# Side-chain replacements in a minibinder against D-lactate dehydratase

The target was D-lactate dehydratase from Dikarya.

Target sequence: MPRVLFVFTSANKTLTGSPTGWWMSEAAHPHYILHGKVDVDFASPKGPNPPVDEASTREPIDEESARFWKDPEVKEKLASVRKLSDIDSSDYDAVFYVGGHGPMLDLATDLDNIKLANAFFRSGKITSAVCHGPGALVGVTDASGKSIFAGRNVTGLSNTEEVIFDGVGRIPFLLEDRIKELGGRYSKGADFTTHVVVDGNVITGQNPTSALAVGHAILKALN

Starting minibinder sequence: SAEERREAIFQEIAEATLELILQFLEADAIGAGIEEDAEIDAFADEVEEMIDDAEASMTPQERQIMSPMRRAIRRQRRRMRRRHQ

Structure prediction before any mutation:
């Protein structure tokens, strides 16, 4: 059975001190697409109890997110999340970065994350992310030092979606701009519509609405 | 279709929220006066009303996205009001 690693941020505050974390639906939707068909494990930079963005746990909340948050198996896995430094990429067929603003704050510059993601990417394994999750990949390179984004069709949370979420000044960089600066062929759909880009072994989704489709793209790539 | 109409309404709210947040950011950067801030505050009232009026017809996912839009608007309103303390 294929094995997929979900990576969660360990950051709980933005640059301005406002609460943040990982976004509920961006874990829940891919999880239930994959669950029962592949093995899904969780990891984060600091390990146990990665901080959820509390705003994503409150009503109104979709059915899958509500199920995820109350699922005893999920609760146990979140409580026992492994540190990134303890993960061996050879144990997995794919990695997926859950969004929320958090990845921009810790994963983007976390040396353990960059080492791990380099191993996934350079070995040709599926390397995937949604929303701000591609922020975890900005330091990731091939063996020659070329960015994971350079010359590749990719997406992530757009500048206009970031403005709408009032993220400017609360994160260290604008994701769309950074992807383009790294040589990425960035594309987007309309704000908060489903948009997923598959380019070789790299799968990216634009926004929270895209998380379900990223889950499907990962499953398809593993078959 | 009803789905296409719902999507169009959601996109209208997203566009209005974008315009509103940009106005807050510009006003903060230039140190706008009380009269300009009052116009932005009135626009914020309009966008929050659009969100309130549409909420029941939106999907759960759309409502979950509209929740942080509403919080963003309220955060910016508080920041703007603090400039005049």
């Amino acid at each position: 059975m294929p094995r997929v690693l979900f990576v969660f941020t360990s950051a709980n505050k933005t640059l301005t001190g406002s609460p943040t974390g990982w976004w509920m639906s961006e874990a829940a939707h891919p999880h239930y697409i994959l669950h029962g068909k592949v093995d899904v494990d969780f990891a984060s930079p600091k390990g146990p109890n990665p901080p959820v963005d509390e705003a994503s746990t409150r009503e109104p909340i979709d059915e899958e997110s509500a199920r995820f948050w109350k699922d005893p198996e999920v609760k146990e896995k979140l409580a026992s999340v492994r540190k990134l430094s303890d993960i061996d990429s050879s144990d997995y067929d794919a990695v997926f970065y859950v969004g929320g603003h958090g990845p921009m704050l810790d994963l983007a510059t976390d040396l353990d994350n960059i080492k791990l993601a380099n191993a996934f990417f350079r070995s040709g394994k599926i390397t995937s992310a949604v929303c701000h999750g591609p922020g975890a990949l900005v330091g990731v390179t091939d063996a020659s030092g070329k960015s994971i984004f350079a010359g590749r069709n990719v997406t992530g949370l757009s500048n206009t979606e970031e403005v709408i979420f009032d993220g400017v000044g609360r994160i260290p960089f604008l994701l769309e701009d950074r992807i383009k600066e790294l040589g990425g062929r960035y594309s987007k759909g309309a704000d908060f519509t489903t948009h997923v880009v598959v380019d070789g072994n790299v799968i990216t989704g634009q926004n929270p609405t895209s998380a379900l489709a990223v889950g499907h793209a990962i499953l398809k790539a593993l078959n | 279709s009803a789905e296409e109409r719902r999507e169009a309404i959601f996109q209208e709210i997203a566009e209005a929220t974008l315009e509103l947040i940009l106005q807050f950011l510009e006003a903060d950067a230039i140190g706008a006066g009380i009269e300009e801030d009052a116009e932005i505050d009135a626009f914020a009232d309009e966008v929050e009303e659009m969100i309130d009026d549409a909420e029941a017809s939106m999907t759960p996912q759309e409502r979950q996205i509209m929740s942080p839009m509403r919080r963003a608007i309220r955060r910016q309103r508080r920041r703007m009001r603090r400039r005049h303390q």

All structures were computed, and the effects on binding are predictions that have not been checked by experiment.

(1) The replacement M69N was made in helix 3 of the starting design, which served as the initial baseline. Binder M69 had packed against target I164 and F192. The mutant was predicted to be strongly deleterious, and no reliable bound structure was obtained. Asparagine is shorter and more polar than methionine, so it probably could not cover these two hydrophobic side chains.

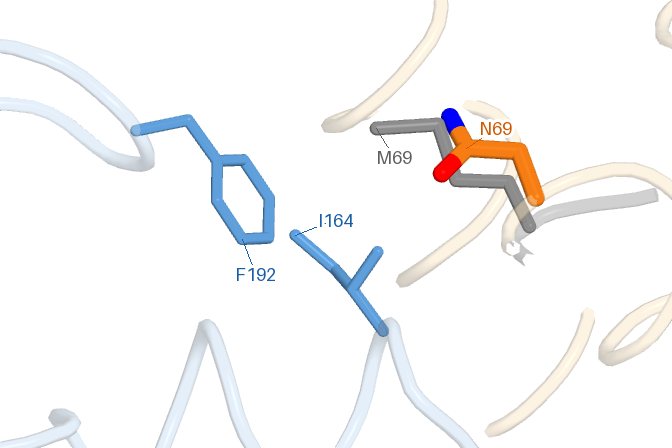
M69N placed on the baseline pose, with the old side chain in gray, the new one in orange, and target I164 and F192 in blue. In every panel, a dashed line is a polar contact in that particular model; the text goes by what most predictions agree on, which may be fewer bonds.

(2) L22F/M69R combined a replacement in helix 1, where L22 lay against target V163, with another at the methionine that contacted target I164 and F192. The modelled interaction became far weaker, and the binder could not be placed with confidence. A charged arginine would be costly to bury against a hydrophobic surface, although this mutant alone did not separate the two replacements.

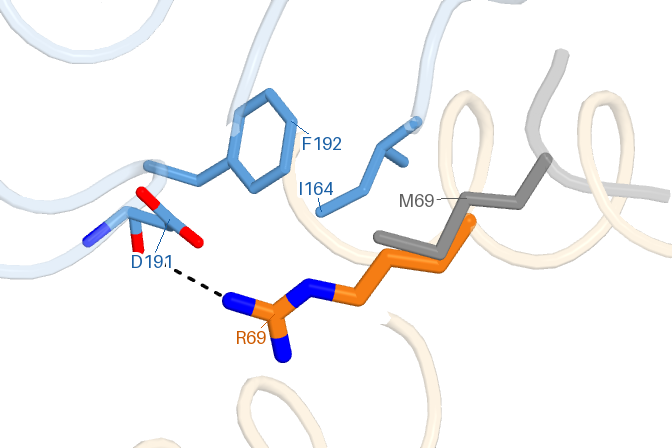
The M69R replacement beside target I164, D191 and F192.

(3) Q64R altered a helix 3 glutamine that hydrogen-bonded to the backbone of target S56 and packed against target I61. It was predicted to impair binding severely. R64 formed a salt bridge with target D62 in place of those contacts, while binder P60 lost its packing against that same aspartate and binder P68 parted from target W23. The longer side chain may have reached its charged partner at the expense of the surrounding fit.

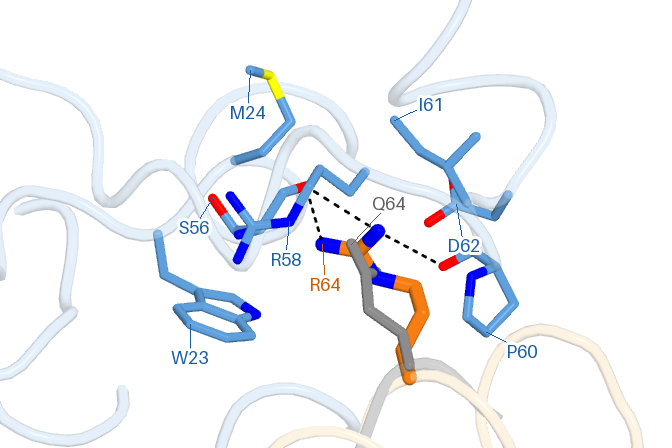
Q64R among target residues including W23, S56, I61 and D62.

(4) In F10Y/Q76H, the original F10 of helix 1 had rested on target F192, and Q76 of helix 3 had both packed against and hydrogen-bonded to target D166. The pair was predicted to be highly deleterious. No dependable pose emerged, so new contacts could not be assessed. The added hydroxyl of tyrosine may have disturbed the aromatic packing, or the more rigid histidine may have missed the hydrogen bond.

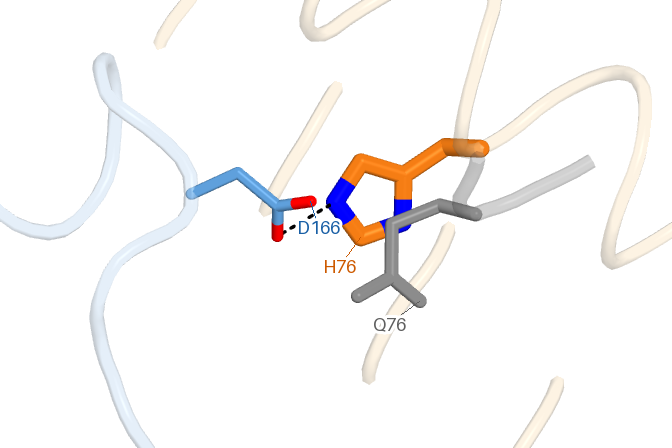
Q76H next to target D166.

(5) L22F was then examined alone, at the helix 1 leucine that contacted target V163. The modelled interaction got weaker. F22 still packed against V163, but contacts were lost between binder T17 and target I164, binder I65 and target F165, and binder P68 and target W23. The bulkier ring probably changed how the helices sat on the target. Because the loss was milder than in mutant 2, M69R had likely added to the damage there.

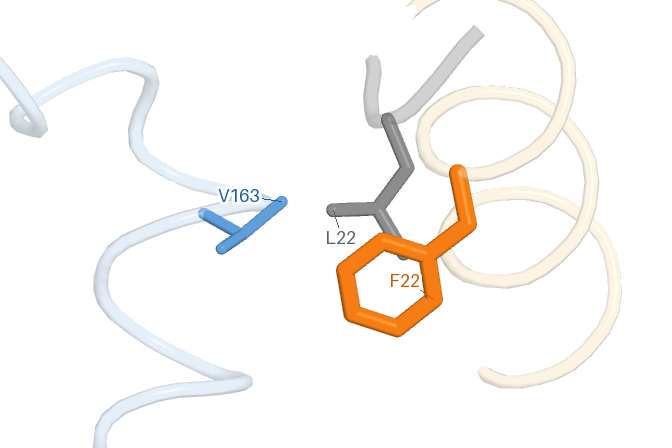
L22F with target V163.

(6) E55G/I65M changed a helix 2 glutamate that only grazed target P60 and a helix 3 isoleucine that packed against target F165 and F192. This mutant was predicted to impair binding. G55 made no consistent contact, and M65 kept F192 but exchanged F165 for target P208. Binder P68 and Q76 also lost their packing against target W23 and D166, respectively. Flexible methionine may fit the aromatic pair less well than branched isoleucine, and glycine may have loosened helix 2, but the effects were not separated.

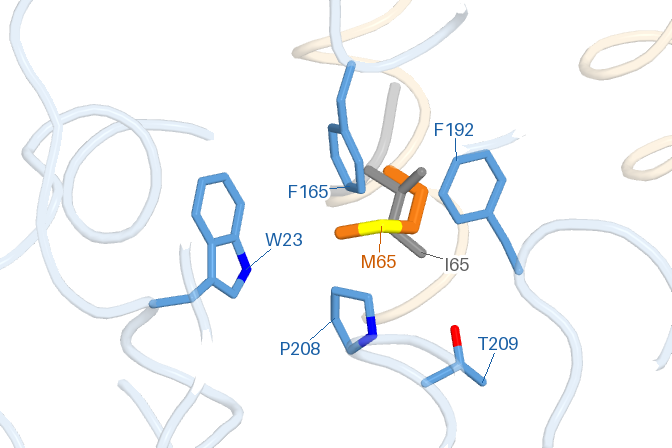
I65M surrounded by target W23, F165, F192, P208 and T209.

(7) Both replacements in T17V/L22E fell in helix 1, where T17 contacted target I164 and L22 contacted target V163. A large loss of binding was predicted. Neither new residue stayed in contact with the target, binder P68 left target W23, and binder Q76 lost both its hydrogen bond and its packing with target D166. Glutamate is a poor partner for a nonpolar valine, which makes L22E a plausible cause, although T17V may also have contributed.

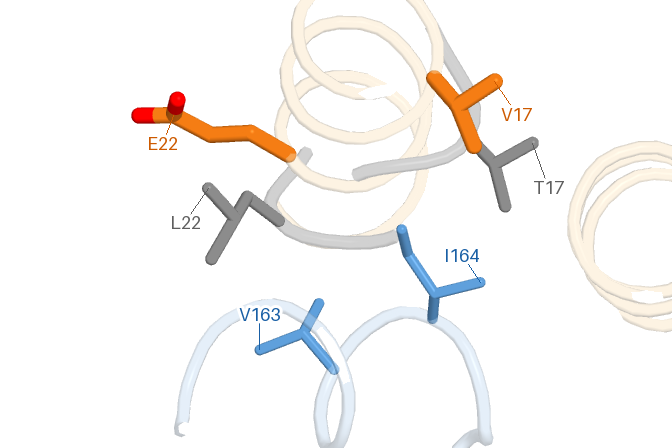
T17V and L22E shown with target V163 and I164.

(8) A14F/Q61N enlarged a helix 1 alanine that made only marginal contact with target I164 and F192, and shortened a helix 3 glutamine that hydrogen-bonded to the backbone of target P208. The combination was predicted to be strongly deleterious. F14 packed against target D191 and F192, but the binder shifted and its M69 lost contact with F192. N61 lacked the hydrogen bond and merely brushed target T209. The new ring may have crowded the methionine out, and asparagine may have been too short to reach the backbone; either could account for the result.

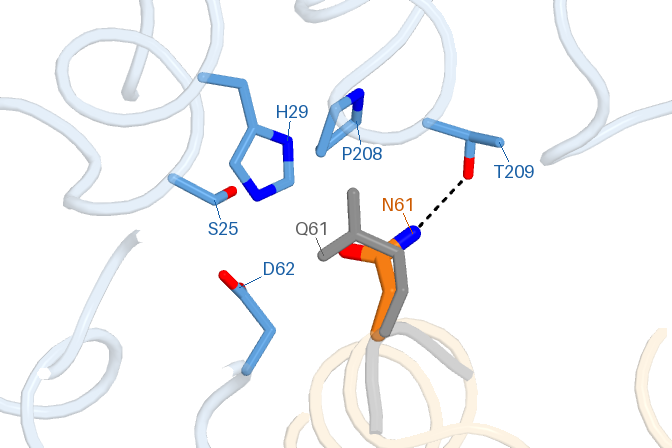
Q61N near target S25, H29, D62, P208 and T209.

(9) M69L exchanged the helix 3 methionine lying against target I164 and F192 for another hydrophobic residue of similar size. The modelled interaction was much weaker, with no trustworthy placement of the binder. Taken with the asparagine and arginine mutants, this suggested that hydrophobicity was not sufficient here. The site appeared to favor a side chain that was also long, flexible and unbranched.

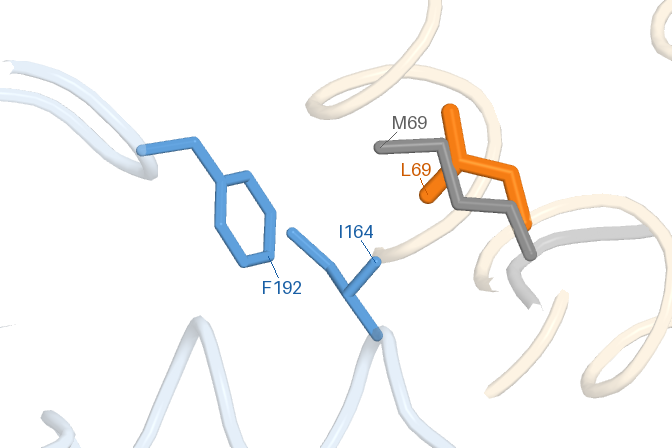
M69L placed on the baseline pose, with target I164 and F192.

(10) Q23A trimmed a helix 1 glutamine that had no persistent contact with the target. It was predicted to be beneficial. A23 did not engage the target either, so the contacts did not explain the gain. Alanine favors helical structure and may have steadied the segment carrying binder I21 and L22. Q23A was retained in the new baseline.

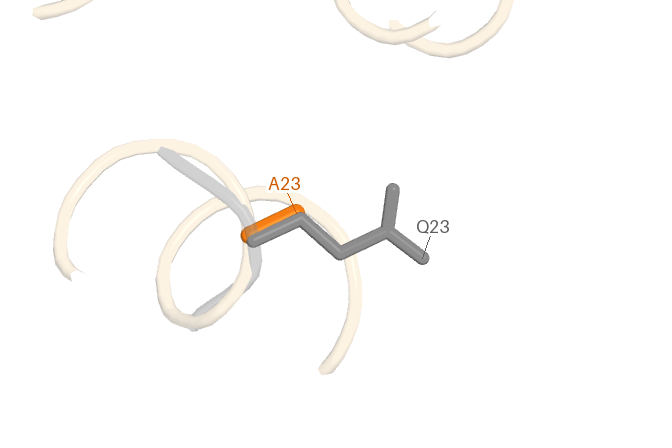
Q23A on the binder, with no target residue near enough to be drawn.

(11) On this baseline, L22V shortened the helix 1 leucine that packed against target V163. The replacement was predicted to impair binding. V22 scarcely reached V163, and valine is also less suited to a helix than leucine. Since the larger phenylalanine had likewise been unfavorable, leucine seemed to offer the best-matched size and shape among the residues tried.

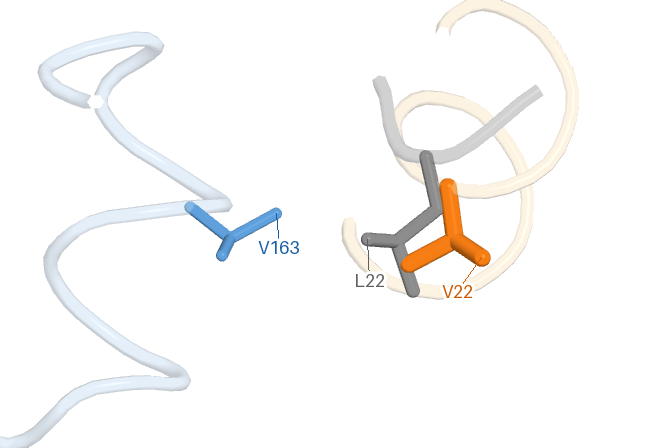
L22V opposite target V163.

(12) F10D put an aspartate in place of the helix 1 phenylalanine that lay against target F192. Predicted binding fell sharply, and the bound arrangement was too uncertain to interpret. A small, charged side chain presumably could not replace the broad nonpolar contact between the two rings. This single replacement showed that position 10 was sensitive in its own right, though it did not settle the role of tyrosine in mutant 4.

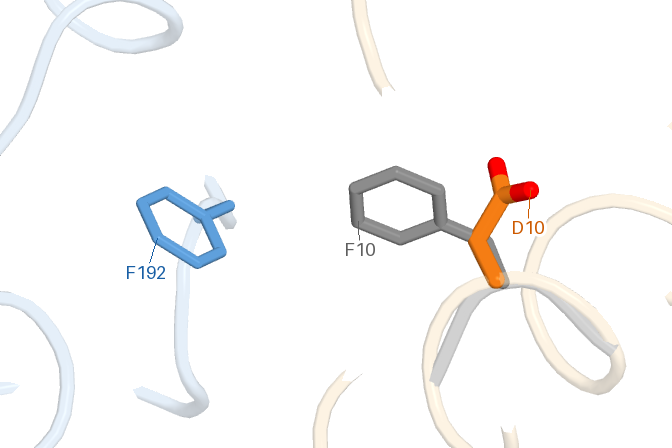
F10D placed on the baseline pose beside target F192.

(13) R63M/R75P replaced two arginines of helix 3. R63 had packed against target P60, while R75 had formed a salt bridge with target D166 and lain against the similarly charged target R170. The mutant was predicted to be severely deleterious and gave no convincing complex. Proline cannot form the salt bridge and lacks the backbone NH needed within a helix, so it probably distorted this segment. The contribution of R63M remained unknown.

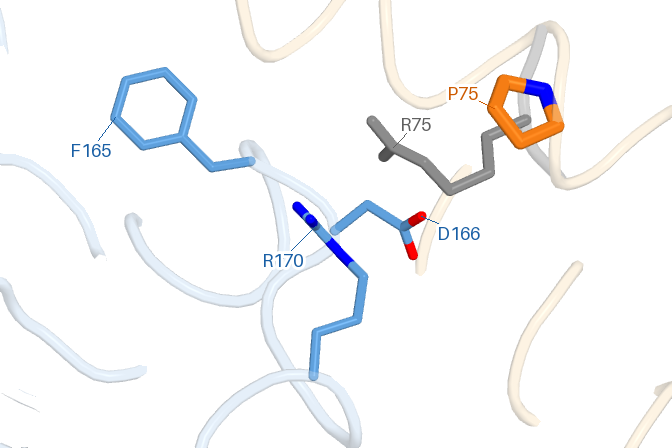
R75P with target F165, D166 and R170.

(14) R71L changed a helix 3 arginine that packed against target A55 and sat close to target R58. The modelled interaction got stronger. L71 touched A55 only lightly, and binder Q64 gained packing against target I61 relative to the preceding baseline. Since the leucine itself made so little contact, the benefit more likely came from relieving repulsion between the two positive charges. R71L joined Q23A in the baseline.

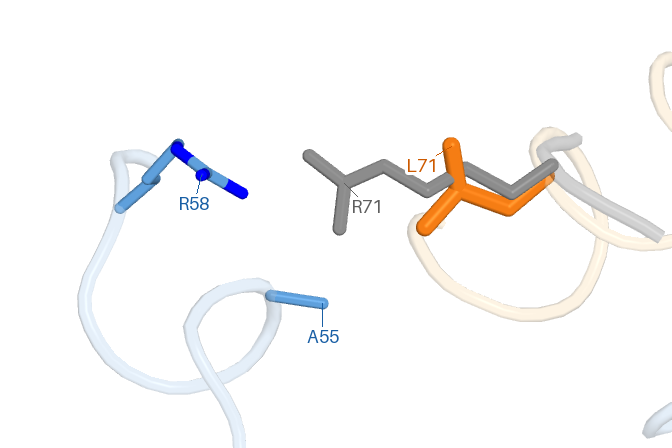
R71L alongside target A55 and R58.

(15) I65W/R75E altered two helix 3 residues, the isoleucine against target F165 and F192 and the arginine that paired with target D166 next to target R170. It was predicted to impair binding greatly. W65 kept both aromatic partners, added packing against target P208 and T209, and hydrogen-bonded to T209, while binder A14 gained packing against F192. However, E75 hardly touched D166, and binder T17, A72 and Q76 lost their packing against target I164, F165 and D166, respectively. The charge reversal removed a salt bridge and may have repelled the aspartate, and the bulky tryptophan may have displaced neighboring contacts. The added contacts evidently did not offset these losses.

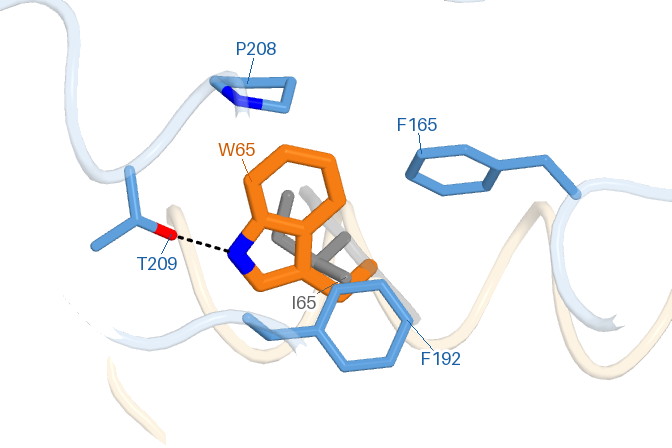
I65W among target F165, F192, P208 and T209.

(16) I21Q introduced a polar amide at a helix 1 isoleucine that contacted target V163. The replacement was predicted to be neutral, and the baseline was unchanged. Q21 packed against both V163 and target I164. Its methylene groups probably supplied enough nonpolar surface to stand in for isoleucine.

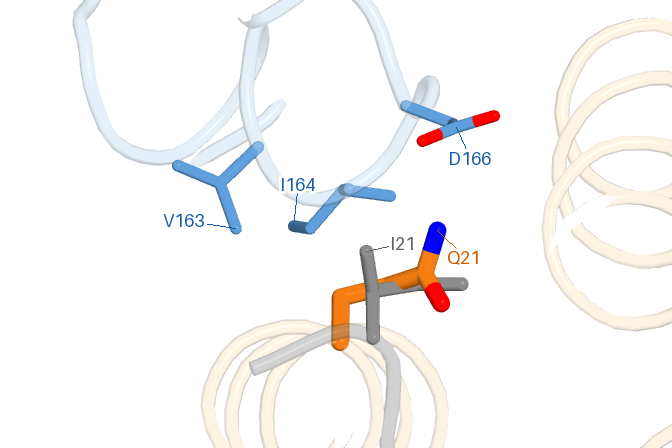
I21Q near target V163, I164 and D166.

(17) I21Q/P68Q paired the same replacement of the isoleucine beside target V163 with one at the helix 3 proline that packed against target W23 and F165. This mutant was predicted to improve binding. Q21 again contacted target V163 and I164, and Q68 kept both partners of the proline. Binder Q64 gave up target I61 and gained a hydrogen bond to target W23, binder S67 met target P60, and binder R79 formed a salt bridge with target D166. Because I21Q alone had been neutral, the gain was attributable to P68Q, either by itself or in combination with it. Removing the proline may have allowed a more regular helix to settle along the target. Both replacements were carried forward.

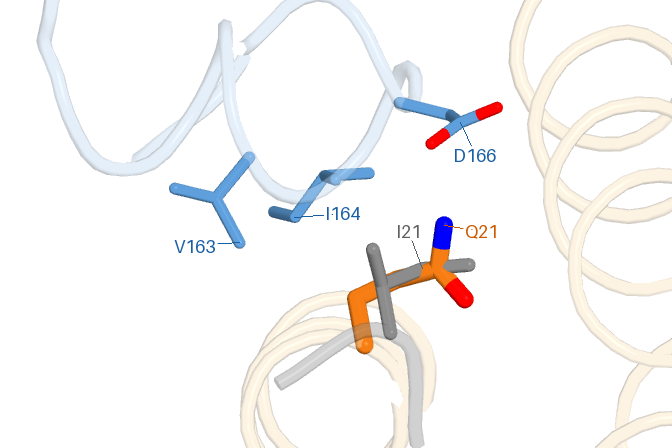
The I21Q replacement of I21Q/P68Q, with target V163, I164 and D166.

(18) A72K placed a long, positively charged side chain at a helix 3 alanine that contacted target F165. Predicted binding was essentially unchanged. K72 packed against F165 and target D166, and binder Q21 and R75 gained hydrogen bonds to the backbone of target I164 and D166, respectively. Meanwhile, binder Q64 lost its hydrogen bond to target W23, and binder R79 lost its salt bridge to D166. The gains and losses apparently balanced, and A72K was not retained.

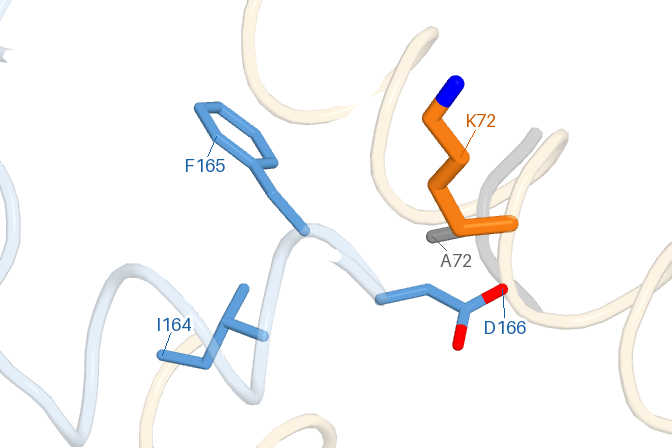
A72K beside target I164, F165 and D166.

The best design overall was mutant 17, which carried I21Q/Q23A/P68Q/R71L relative to the starting sequence. Its interface was modelled with confidence, and it was predicted to bind far better than the starting design.

Final minibinder sequence: SAEERREAIFQEIAEATLELQLAFLEADAIGAGIEEDAEIDAFADEVEEMIDDAEASMTPQERQIMSQMRLAIRRQRRRMRRRHQ

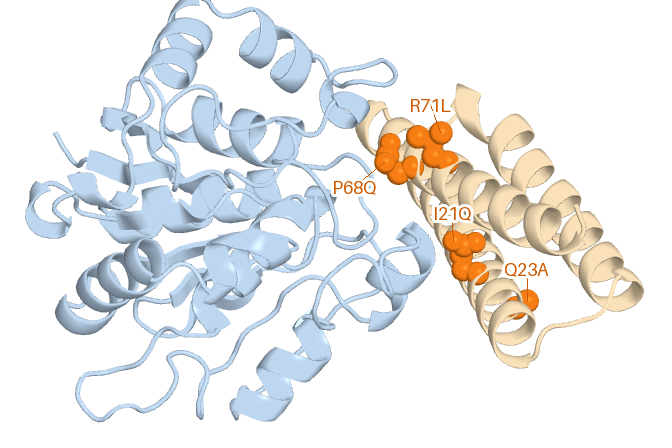
The whole final complex, with the target in pale blue, the binder in pale orange, and the side chains at I21Q, Q23A, P68Q and R71L as orange spheres.

Overall, the predictions favored a binder that covered the hydrophobic surface of target V163, I164, F165 and F192 with closely fitted side chains from helices 1 and 3. The clearest preferences in the binder were a flexible methionine at 69, a phenylalanine at 10 and a leucine at 22. Binder T17 and I65 also lay on this surface but were varied only in double mutants, and L18 packed there but was never varied. Position 21 accepted either isoleucine or glutamine.

Around this core, the predictions favored glutamine over arginine at binder position 64 and glutamine over proline at 68, both next to target W23. They also favored an uncharged leucine at 71, near target R58, and alanine at the noncontacting position 23. The best design met target D166 with binder R75, Q76 and R79, and used binder Q11 and Q61 to hydrogen-bond to the backbone of target D191 and P208, although the separate value of these contacts was not established. The predictions argued against polar or charged residues at binder positions 10 and 69, against leucine at 69, and against a larger or smaller side chain at 22. Less directly, they disfavored proline or an acid at 75 and bulky rings at 14 or 65, where new local contacts came with losses elsewhere in the interface.